# Designing a minibinder against an RND transporter from Roseateles

The target is an RND transporter from Roseateles, possibly just one domain of it: MDHAAHAPAASVPAAPAPWTLGELRKIDAAGGKITLKHEEIAHLDMPPMTMGFRLRSPSLLEGRKVGERVRFRVEMQSGGLVVTALELAP

The starting minibinder: SKYKFIEKILEKFKNEMGRKIKKEKMKKKMKAFKEIIEEVEKIIKEELSEKEAKEFLKEIRGILERMEKGDEDAYAALYVFLKKLLKKLQ

Here is the predicted structure of the unmutated complex.
Amino acid sequence: MDHAAHAPAASVPAAPAPWTLGELRKIDAAGGKITLKHEEIAHLDMPPMTMGFRLRSPSLLEGRKVGERVRFRVEMQSGGLVVTALELAP
Amino acid sequence: SKYKFIEKILEKFKNEMGRKIKKEKMKKKMKAFKEIIEEVEKIIKEELSEKEAKEFLKEIRGILERMEKGDEDAYAALYVFLKKLLKKLQ
């Protein structure tokens, strides 16, 4: 049997949101927000636009600069849109 | 019909998402948005099972809370919510 041990129960997480491409237009580090000119966010059925998003964590901004092409993940949480991942676009 | 009401609201929000003006104009818009949300809550209660309605009502009330605090991404969250609700009703 290949199942020598069971890890502590990590509940199966929901699949992470897909990556969305965009351009980082504004950083409000004190407010924990960014503004993205983003392409379609397919899993939210949201068309391309420029809008602001809350960040799950201020650490997502490490190394980021206004003007960069980025990829990000966004989820609906507690009645708001929250960026959960933010990286330079490939 | 109720679906047309929701579709009309979706089109309005698509045109308004990403707008920057927040001050006094936001407060005026809040009155209209509260009326829209009350009507959406009626639709939720009438059309969905008690269990499903509970989840949708919790979510839309969270969105209203964020709108009242002037959270600019709440309009996008409402758009996403209404798209989800419309799919559920169809």
């Amino acid at each position: 049997m290949d199942h020598a041990a069971h890890a502590p129960a990590a509940s199966v997480p929901a699949a992470p949101a897909p990556w969305t491409l965009g351009e980082l237009r504004k950083i409000d580090a004190a407010g924990g927000k960014i503004t993205l000119k983003h392409e379609e966010i397919a899993h939210l059925d949201m068309p391309p636009m420029t809008m602001g998003f809350r960040l799950r964590s201020p650490s997502l901004l490490e190394g980021r600069k206004v003007g960069e092409r980025v990829r990000f993940r966004v989820e609906m949480q507690s009645g708001g849109l929250v960026v959960t991942a933010l990286e330079l676009a490939p | 019909s109720k679906y047309k009401f929701i579709e009309k609201i979706l089109e309005k929000f698509k045109n308004e998402m990403g707008r920057k003006i927040k001050k006094e104009k936001m407060k005026k818009k809040m009155k209209a948005f509260k009326e829209i949300i009350e009507e959406v809550e009626k639709i939720i209660k009438e059309e969905l099972s008690e269990k499903e309605a509970k989840e949708f009502l919790k979510e839309i009330r969270g969105i209203l809370e964020r709108m009242e605090k002037g959270d600019e991404d709440a309009y996008a969250a409402l758009y996403v919510f209404l798209k989800k609700l419309l799919k559920k009703l169809q």

All structures and binding effects described here come from computation rather than measurement.

## Binder helix 3 and the target's Ser78–Gly79 loop

Round 1. What happens when the binder takes two substitutions, Arg66 to Asp in helix 3 and Ala77 to Gly in helix 4?

Result: It scores about level with the starting design, which remains the working design. Arg66 lies against the target's Arg54, Gly79 and Gly80, and Ala77 against its Met76. Asp could relieve repulsion between the arginines, but the variant has no reliable predicted pose in which to check.

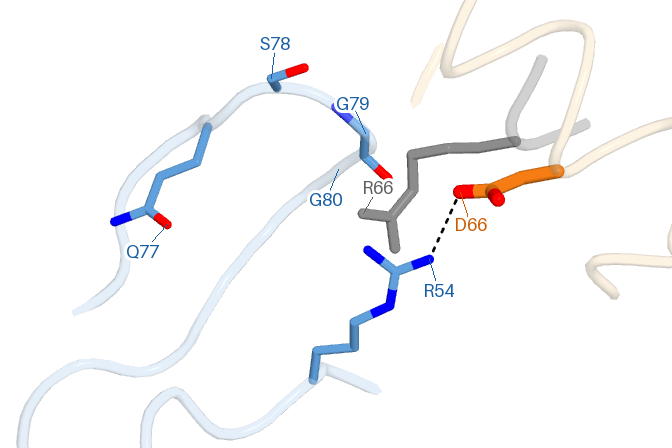
Arg66 to Asp near the target's Arg54, Gly79 and Gly80, with the old side chain gray, the new one orange and target residues blue. Each close-up shows one of several predicted models, with close polar atoms joined by dashes; the text counts only contacts that most of the models share.

Round 2. What about Gly18 to Ala, Arg66 to Phe and Glu72 to Gly?

Result: The score hardly moves, and the working design stays. In the binder, loop residue Gly18 only grazes the target's Thr50 and Met51, and helix 4's Glu72 has no lasting contact. Phe also removes the positive charge at 66, but the pose is again too uncertain to interpret.

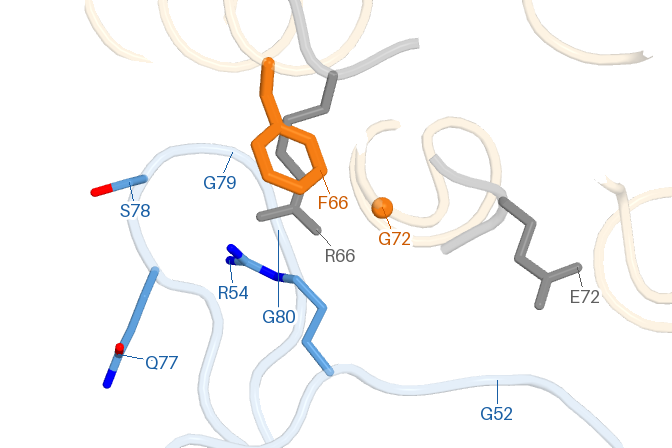
Arg66 to Phe and Glu72 to Gly, with the target's Gly52, Arg54 and Gly79.

Round 3. Does shortening a helix 3 side chain, Glu59 to Asp, make a difference?

Result: This scores above the working design and replaces it. Asp keeps Glu's contact with the target's Met76 and adds hydrogen bonds to the backbone of its Ser78 and Gly79. The shorter acid probably suits that loop's geometry. The binder's Phe81 also meets the target's Met76, while its Ala77 loses that contact and its Lys83 loses a salt bridge to the target's Asp45.

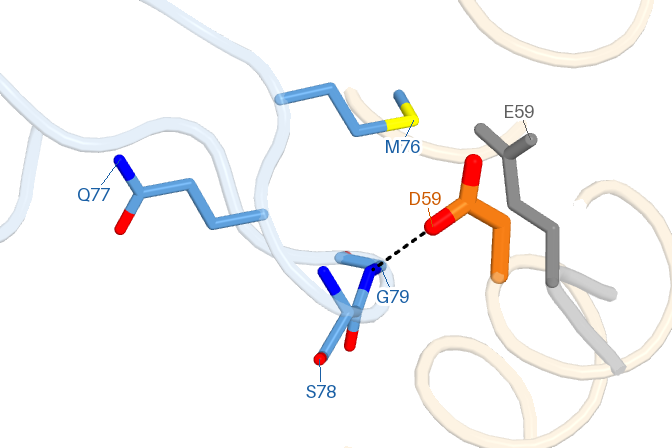
Glu59 to Asp beside the target's Met76, Ser78 and Gly79.

Round 4. One helical turn along, what does Gly62 to Asn do?

Result: It scores below the working design and is dropped. Gly barely reaches the target's loop, whereas Asn hydrogen-bonds to the backbone of Ser78 there. However, the binder's Asp59 loses both backbone bonds and its contact with the target's Met76, an exchange that may be unfavorable in this setting.

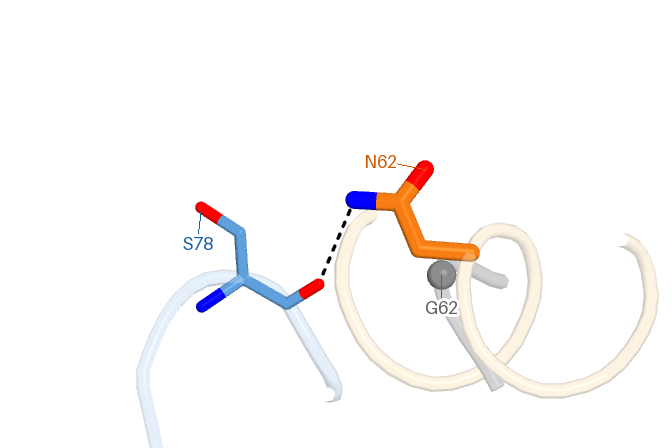
Gly62 to Asn beside the target's Ser78.

Round 5. How do Arg66 to Thr, Asp71 to Gln and Asp73 to Trp fare together?

Result: They score about the same as the working design and are not kept. Thr66 hydrogen-bonds to the target's Gly79 backbone. Gln71, in a binder loop, gives up a salt bridge to the target's Arg54. Trp73, in helix 4, still covers the target's Met51 and Gly52 but loses the Lys33 salt bridge and Gly52 backbone bond. The binder's Asp59 loses its bonds too, while its Lys83 regains a salt bridge, so gains and losses may cancel.

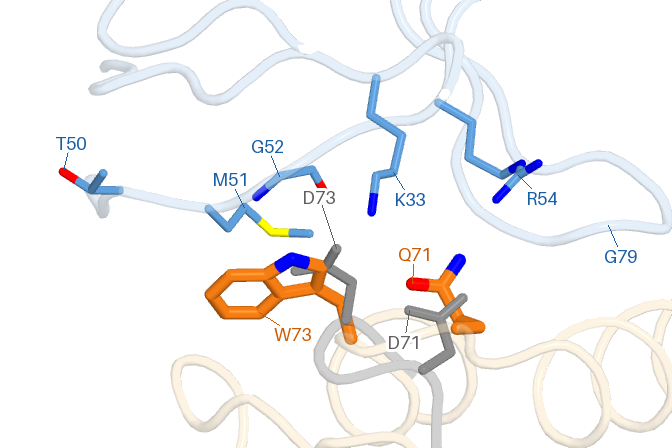
Asp73 to Trp and Asp71 to Gln near the target's Lys33, Met51, Gly52 and Arg54.

## The surface around the target's Leu44 and Met76

Round 6. What follows from Ile63 to Phe, Val80 to Leu and Lys83 to Asn?

Result: The variant scores far below the working design and is discarded. Ile63, in helix 3, rests on the target's Gly79. In helix 4, Val80 nestles among the target's Leu44, Met46, Met76 and Leu81, and Lys83 touches its Asp45. The variant has no dependable pose. Larger side chains may crowd the interface, but no one substitution can be blamed.

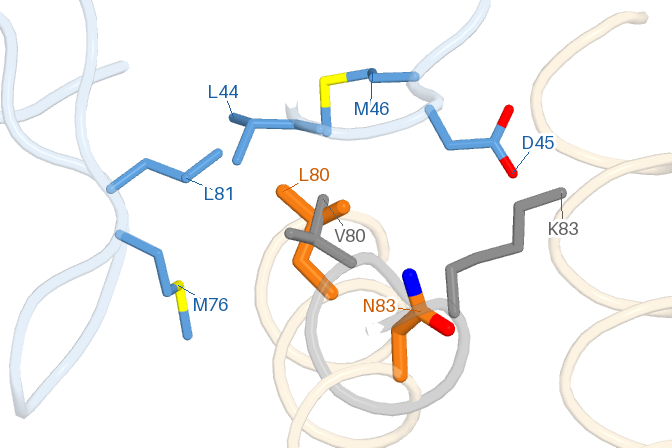
Val80 to Leu and Lys83 to Asn near the target's Leu44, Asp45, Met46, Met76 and Leu81.

Round 7. And Lys58 to Thr, Asp59 to Val and Tyr79 to Lys?

Result: This set scores far below the working design, which stands. The binder's Lys58 only brushes the target's Ser78, and its Tyr79 the target's Asp45 and Pro47. Val's side chain cannot make Asp59's hydrogen bonds, but other variants lose those at little cost, and with no trustworthy pose the cause stays open.

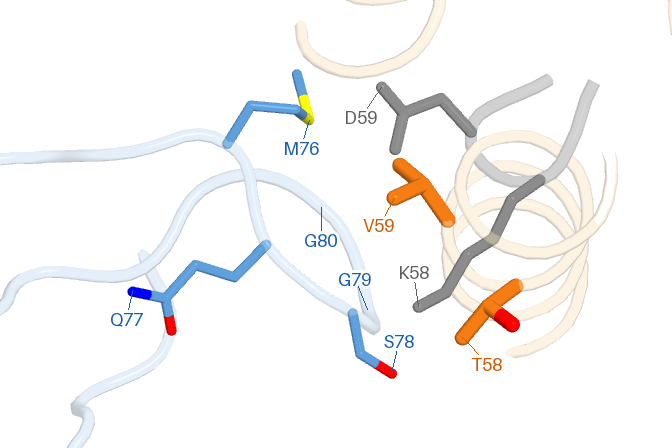
Asp59 to Val and Lys58 to Thr beside the target's Met76, Ser78 and Gly79.

Round 8. How does the binder respond to Met17 to Ala with Val80 to Thr?

Result: It scores far below the working design, so neither is kept. Met17, in a binder loop, lies on the target's Met46, Pro47 and Met49, and Ala has much less reach. Thr matches Val's shape but would put a hydroxyl among hydrophobic target residues. Either could contribute, and no clear pose emerges.

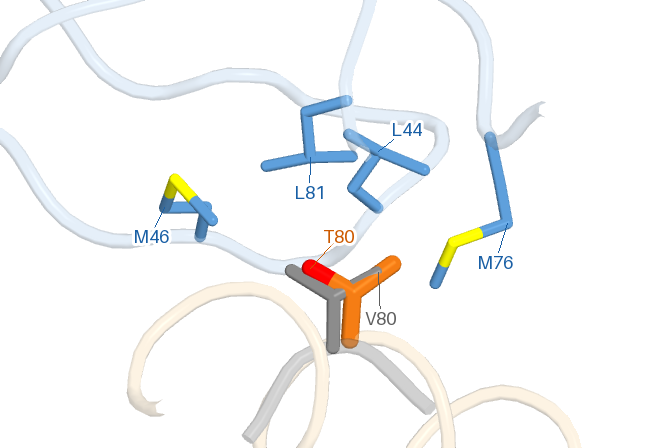
Val80 to Thr among the target's Leu44, Met46, Met76 and Leu81.

Round 9. What comes of Lys58 to His, Gly62 to Leu and Ala76 to Phe?

Result: The score is about level, leaving the working design in place. His58 makes no steady contact, Leu62 leans on the target's Ser78, and Phe76 in helix 4 extends Ala's contact with the target's Met51 to its Met49. Methionines suit an aromatic ring, but the added packing may be offset by the binder's Asp59 losing its backbone bonds.

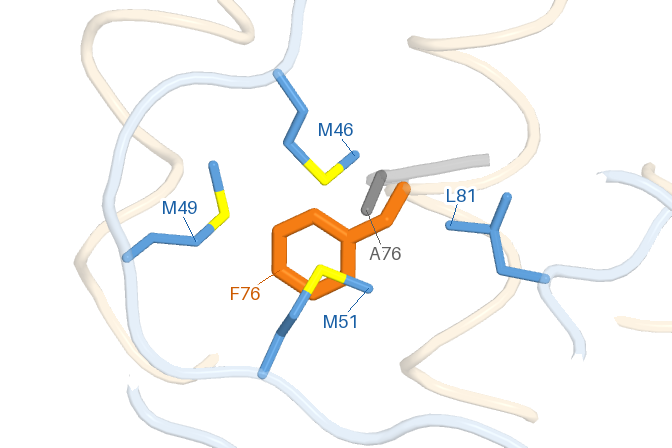
Ala76 to Phe near the target's Met49 and Met51.

Round 10. What is the effect of Ile63 to Glu alone?

Result: It scores far below the working design and is rejected. Ile packs against the target's Gly79, while Glu yields no convincing pose. Since Phe here also belonged to a low-scoring variant, the position probably needs both hydrophobic character and a particular size.

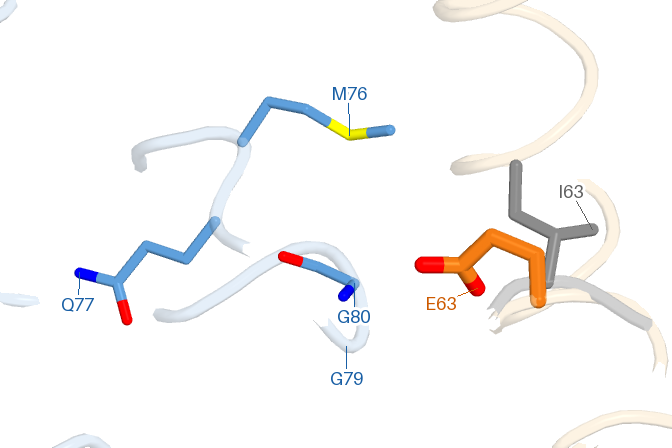
Ile63 to Glu near the target's Met76, Gly79 and Gly80.

## The polar edges of the interface

Round 11. Where do Lys58 to Tyr, Asp73 to Ala and Lys87 to Val leave the binder?

Result: It scores below the working design, and the set is dropped. Tyr58 packs against the target's Ser78. Ala73 loses the salt bridge to the target's Lys33 and the bond to its Gly52 and, unlike Trp, most of the packing as well. Val87 gives up helix 4's salt bridge to the target's Asp45, although the binder's Lys83 forms one instead. The thinner contact at 73 may contribute, as may Asp59's lost bond to the target's Ser78.

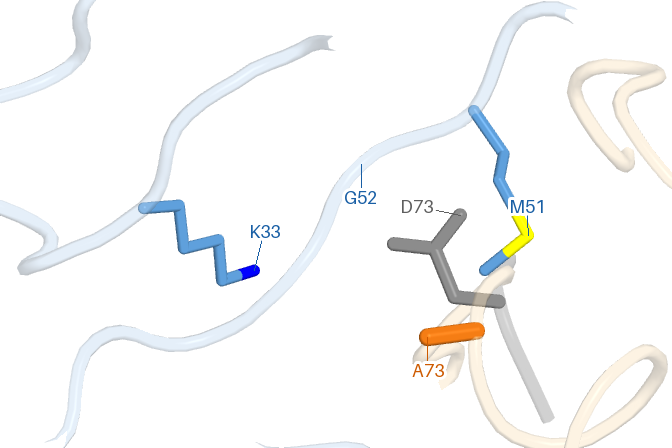
Asp73 to Ala near the target's Lys33, Met51 and Gly52.

Round 12. What if the reversal Asp59 to Glu comes with Gly62 to Ile?

Result: The pair scores about even with the working design and is not adopted. Glu59 touches the target's Met76 without the backbone bonds, and Ile62, like Gly, only skims the target's loop. The binder's Asp73 also loses its salt bridge, while its Ala77 regains contact with the target's Met76. These contacts do not explain why the score holds.

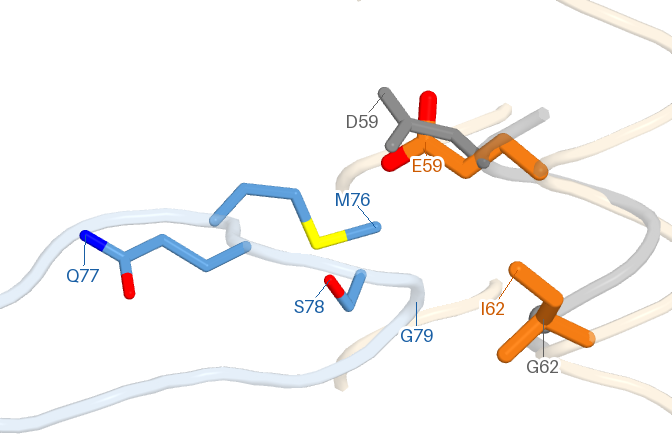
Asp59 to Glu and Gly62 to Ile beside the target's Met76, Ser78 and Gly79.

Round 13. How does Gly62 to Asn do alongside Arg66 to Tyr and Ala77 to Ser?

Result: The trio scores above the working design and takes its place. Asn62 again bonds to the target's Ser78 backbone, and the binder's Asp59 again loses its bonds, now packing against that serine. Tyr66 lies on the target's Arg54, replacing a like charge with a ring suited to arginine. Ser77, like Ala, touches the target only lightly, and the binder's Tyr79 gains a bond to the target's Asp45 backbone. Asn62 alone scored lower, so one or both companions evidently matter.

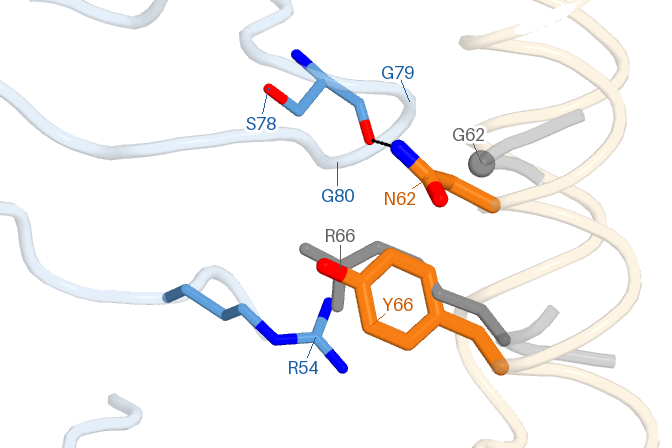
Arg66 to Tyr and Gly62 to Asn near the target's Arg54, Ser78 and Gly79.

## Binder helix 4 and the outlying positions

Round 14. What does Phe81 to Leu do in the binder's helix 4?

Result: It scores below the working design, so Phe stays. Both side chains pack against the target's Met76, and the binder's Tyr66 even gains a hydrogen bond to the target's Arg54. The contacts offer no clear reason for the drop.

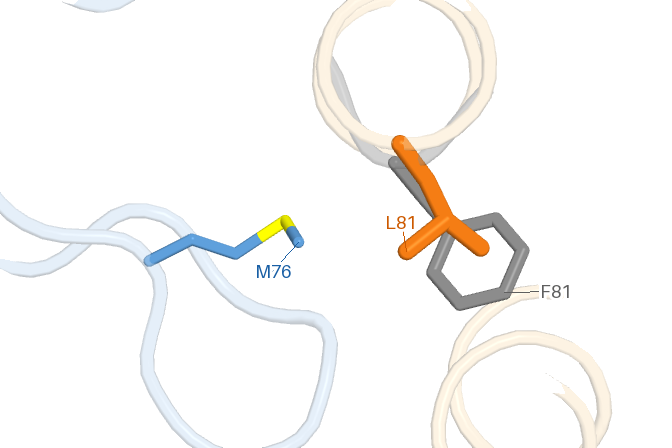
Phe81 to Leu beside the target's Met76.

Round 15. What about Tyr79 to His with Val80 to Leu?

Result: This scores far below the working design and is set aside. His79 loses Tyr's bond to the target's Asp45 backbone. Leu80 still touches the target's Met76 and Leu81 but no longer its Leu44. Every variant altering either position has fallen sharply, which suggests a close fit, though neither was changed alone.

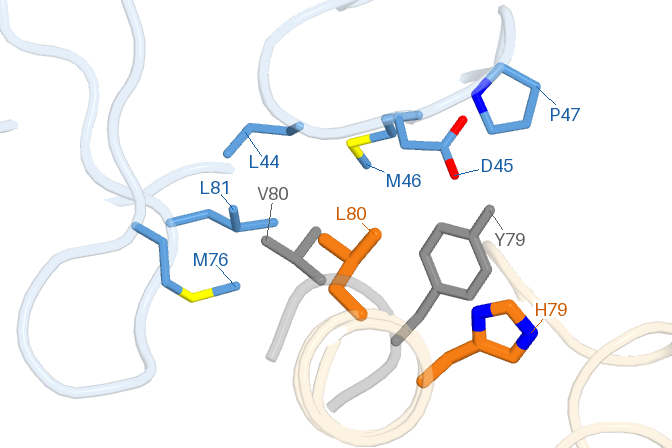
Val80 to Leu and Tyr79 to His near the target's Leu44, Asp45, Met76 and Leu81.

Round 16. How do Asp59 to Leu and Ser77 to Tyr compare?

Result: They score roughly level, and the working design is unchanged. Leu59 rests on the target's Ser78 just as Asp does, and Tyr77 packs on the target's Gly80 and Leu81, which Ser only grazes. Asp59 has no backbone bonds to lose at this stage, which may make it easier to replace.

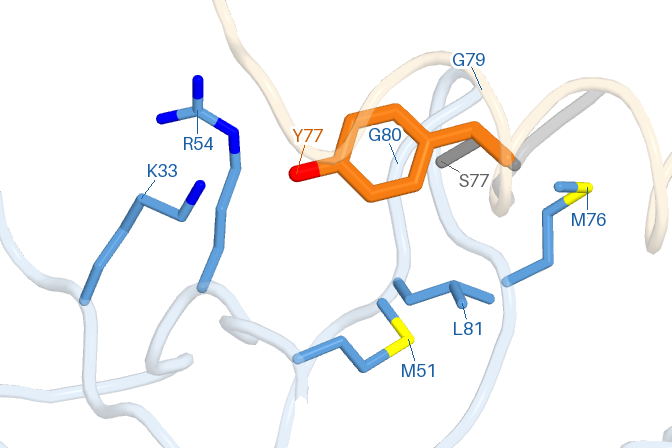
Ser77 to Tyr near the target's Gly80 and Leu81.

Round 17. What happens when Phe81 to Leu is paired with Leu10 to Ala in helix 1?

Result: The pair scores above the working design and is carried forward. The binder's Leu81 keeps Phe's contact with the target's Met76, and neither residue at position 10 steadily touches the target. The binder's Asp59 recovers its bond to the target's Gly79, and its Tyr79 packs on the target's Asp45. Because Phe81 to Leu alone scored lower, Ala10 makes the difference here, perhaps by changing how the binder's helices settle.

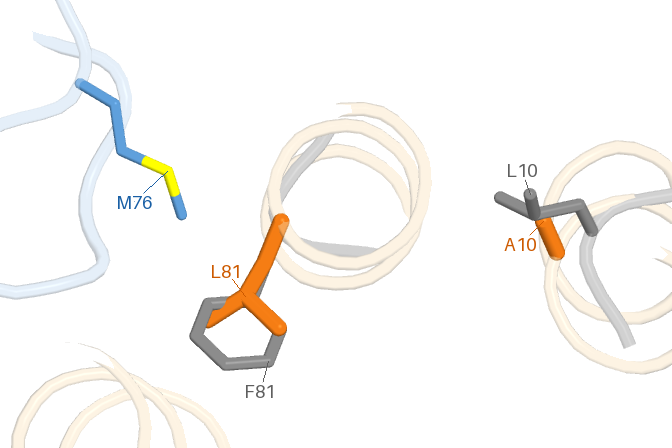
Phe81 to Leu and Leu10 to Ala, with the target's Met76.

Round 18. What do Met17 to Ala, Glu72 to Ser and Lys84 to Met bring?

Result: The score is about the same, and none is kept. Ala17 loses the target's Pro47 but retains its Met49, position 72 stays out of contact, and Met84 in helix 4 newly reaches the target's Met76. Tolerance of Ala17 hints that Thr80 was the costlier change in round 8, though the backgrounds differ.

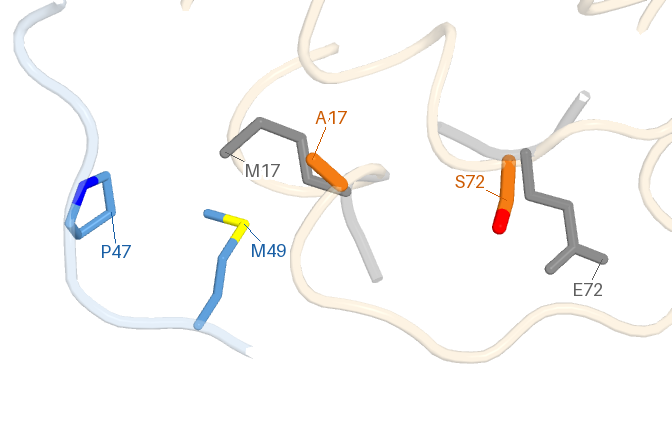
Met17 to Ala and Glu72 to Ser, with the target's Pro47 and Met49.

Round 19. Does swapping charges in helix 3, Glu55 to Lys and Lys58 to Glu, matter?

Result: The swap scores about level with the working design, which stays. Neither position has a steady target contact before or after, and the net charge is unchanged, which probably explains the indifference.

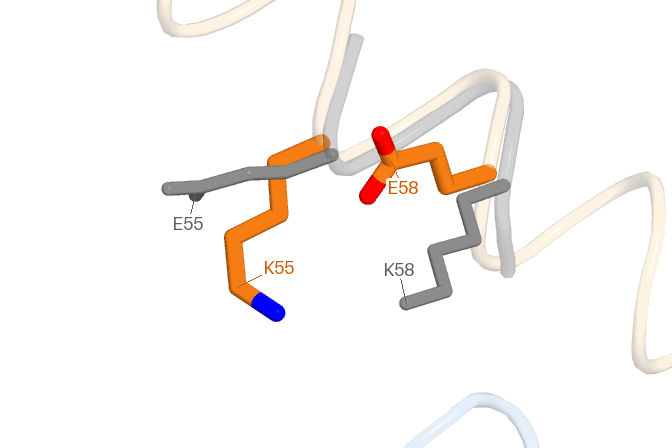
Glu55 to Lys and Lys58 to Glu, with no target residue close enough to be drawn.

## The complete interface

The best design is the one from round 17: SKYKFIEKIAEKFKNEMGRKIKKEKMKKKMKAFKEIIEEVEKIIKEELSEKEAKEFLKDIRNILEYMEKGDEDAYASLYVLLKKLLKKLQ

It carries Leu10 to Ala, Glu59 to Asp, Gly62 to Asn, Arg66 to Tyr, Ala77 to Ser and Phe81 to Leu. It scores far above the starting design, and its interface is predicted with confidence.

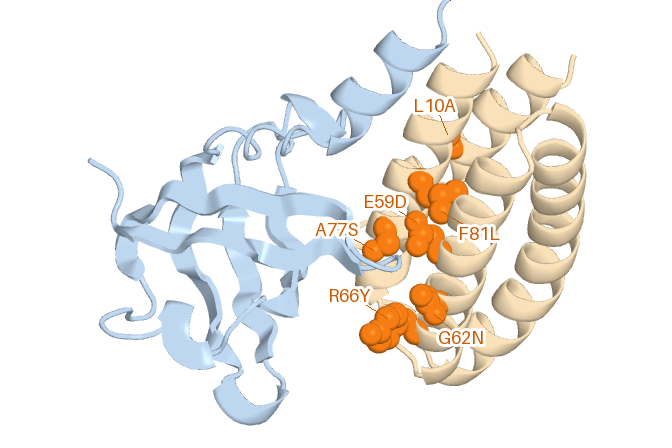
The whole final complex, with the target pale blue, the binder pale orange and side chains that differ from the start as orange spheres.

## What the target wants from a binder

The predictions favor a closely fitted hydrophobic center. The binder's Val80 meets the target's Leu44, Met76 and Leu81, and its Ile63 rests on the target's Gly79. Binder residues Leu81, Ala76 and Met17 add packing on the target's Met76, Met51 and Met49, respectively.

Around this center, they favor short polar side chains that reach the target's backbone: the binder's Asp59 and Ser77 bond to Gly79, and its Asn62 to Ser78. The binder's Tyr79 likewise bonds to the target's Asp45 backbone. Charges are complementary, with binder Asp71 and Asp73 facing the target's Lys33, and binder Lys83 and Lys87 facing its Asp45. Tyr66 removes a like charge near the target's Arg54, although its own contribution is not isolated.

The predictions argue most directly against Glu at binder position 63. With less certainty, they disfavor Phe there, Leu or Thr at 80, Lys or His at 79, and Ala at 73. They also favor judging substitutions in combination, since the binder's Asn62 and Leu81 each score lower alone yet belong to the best design.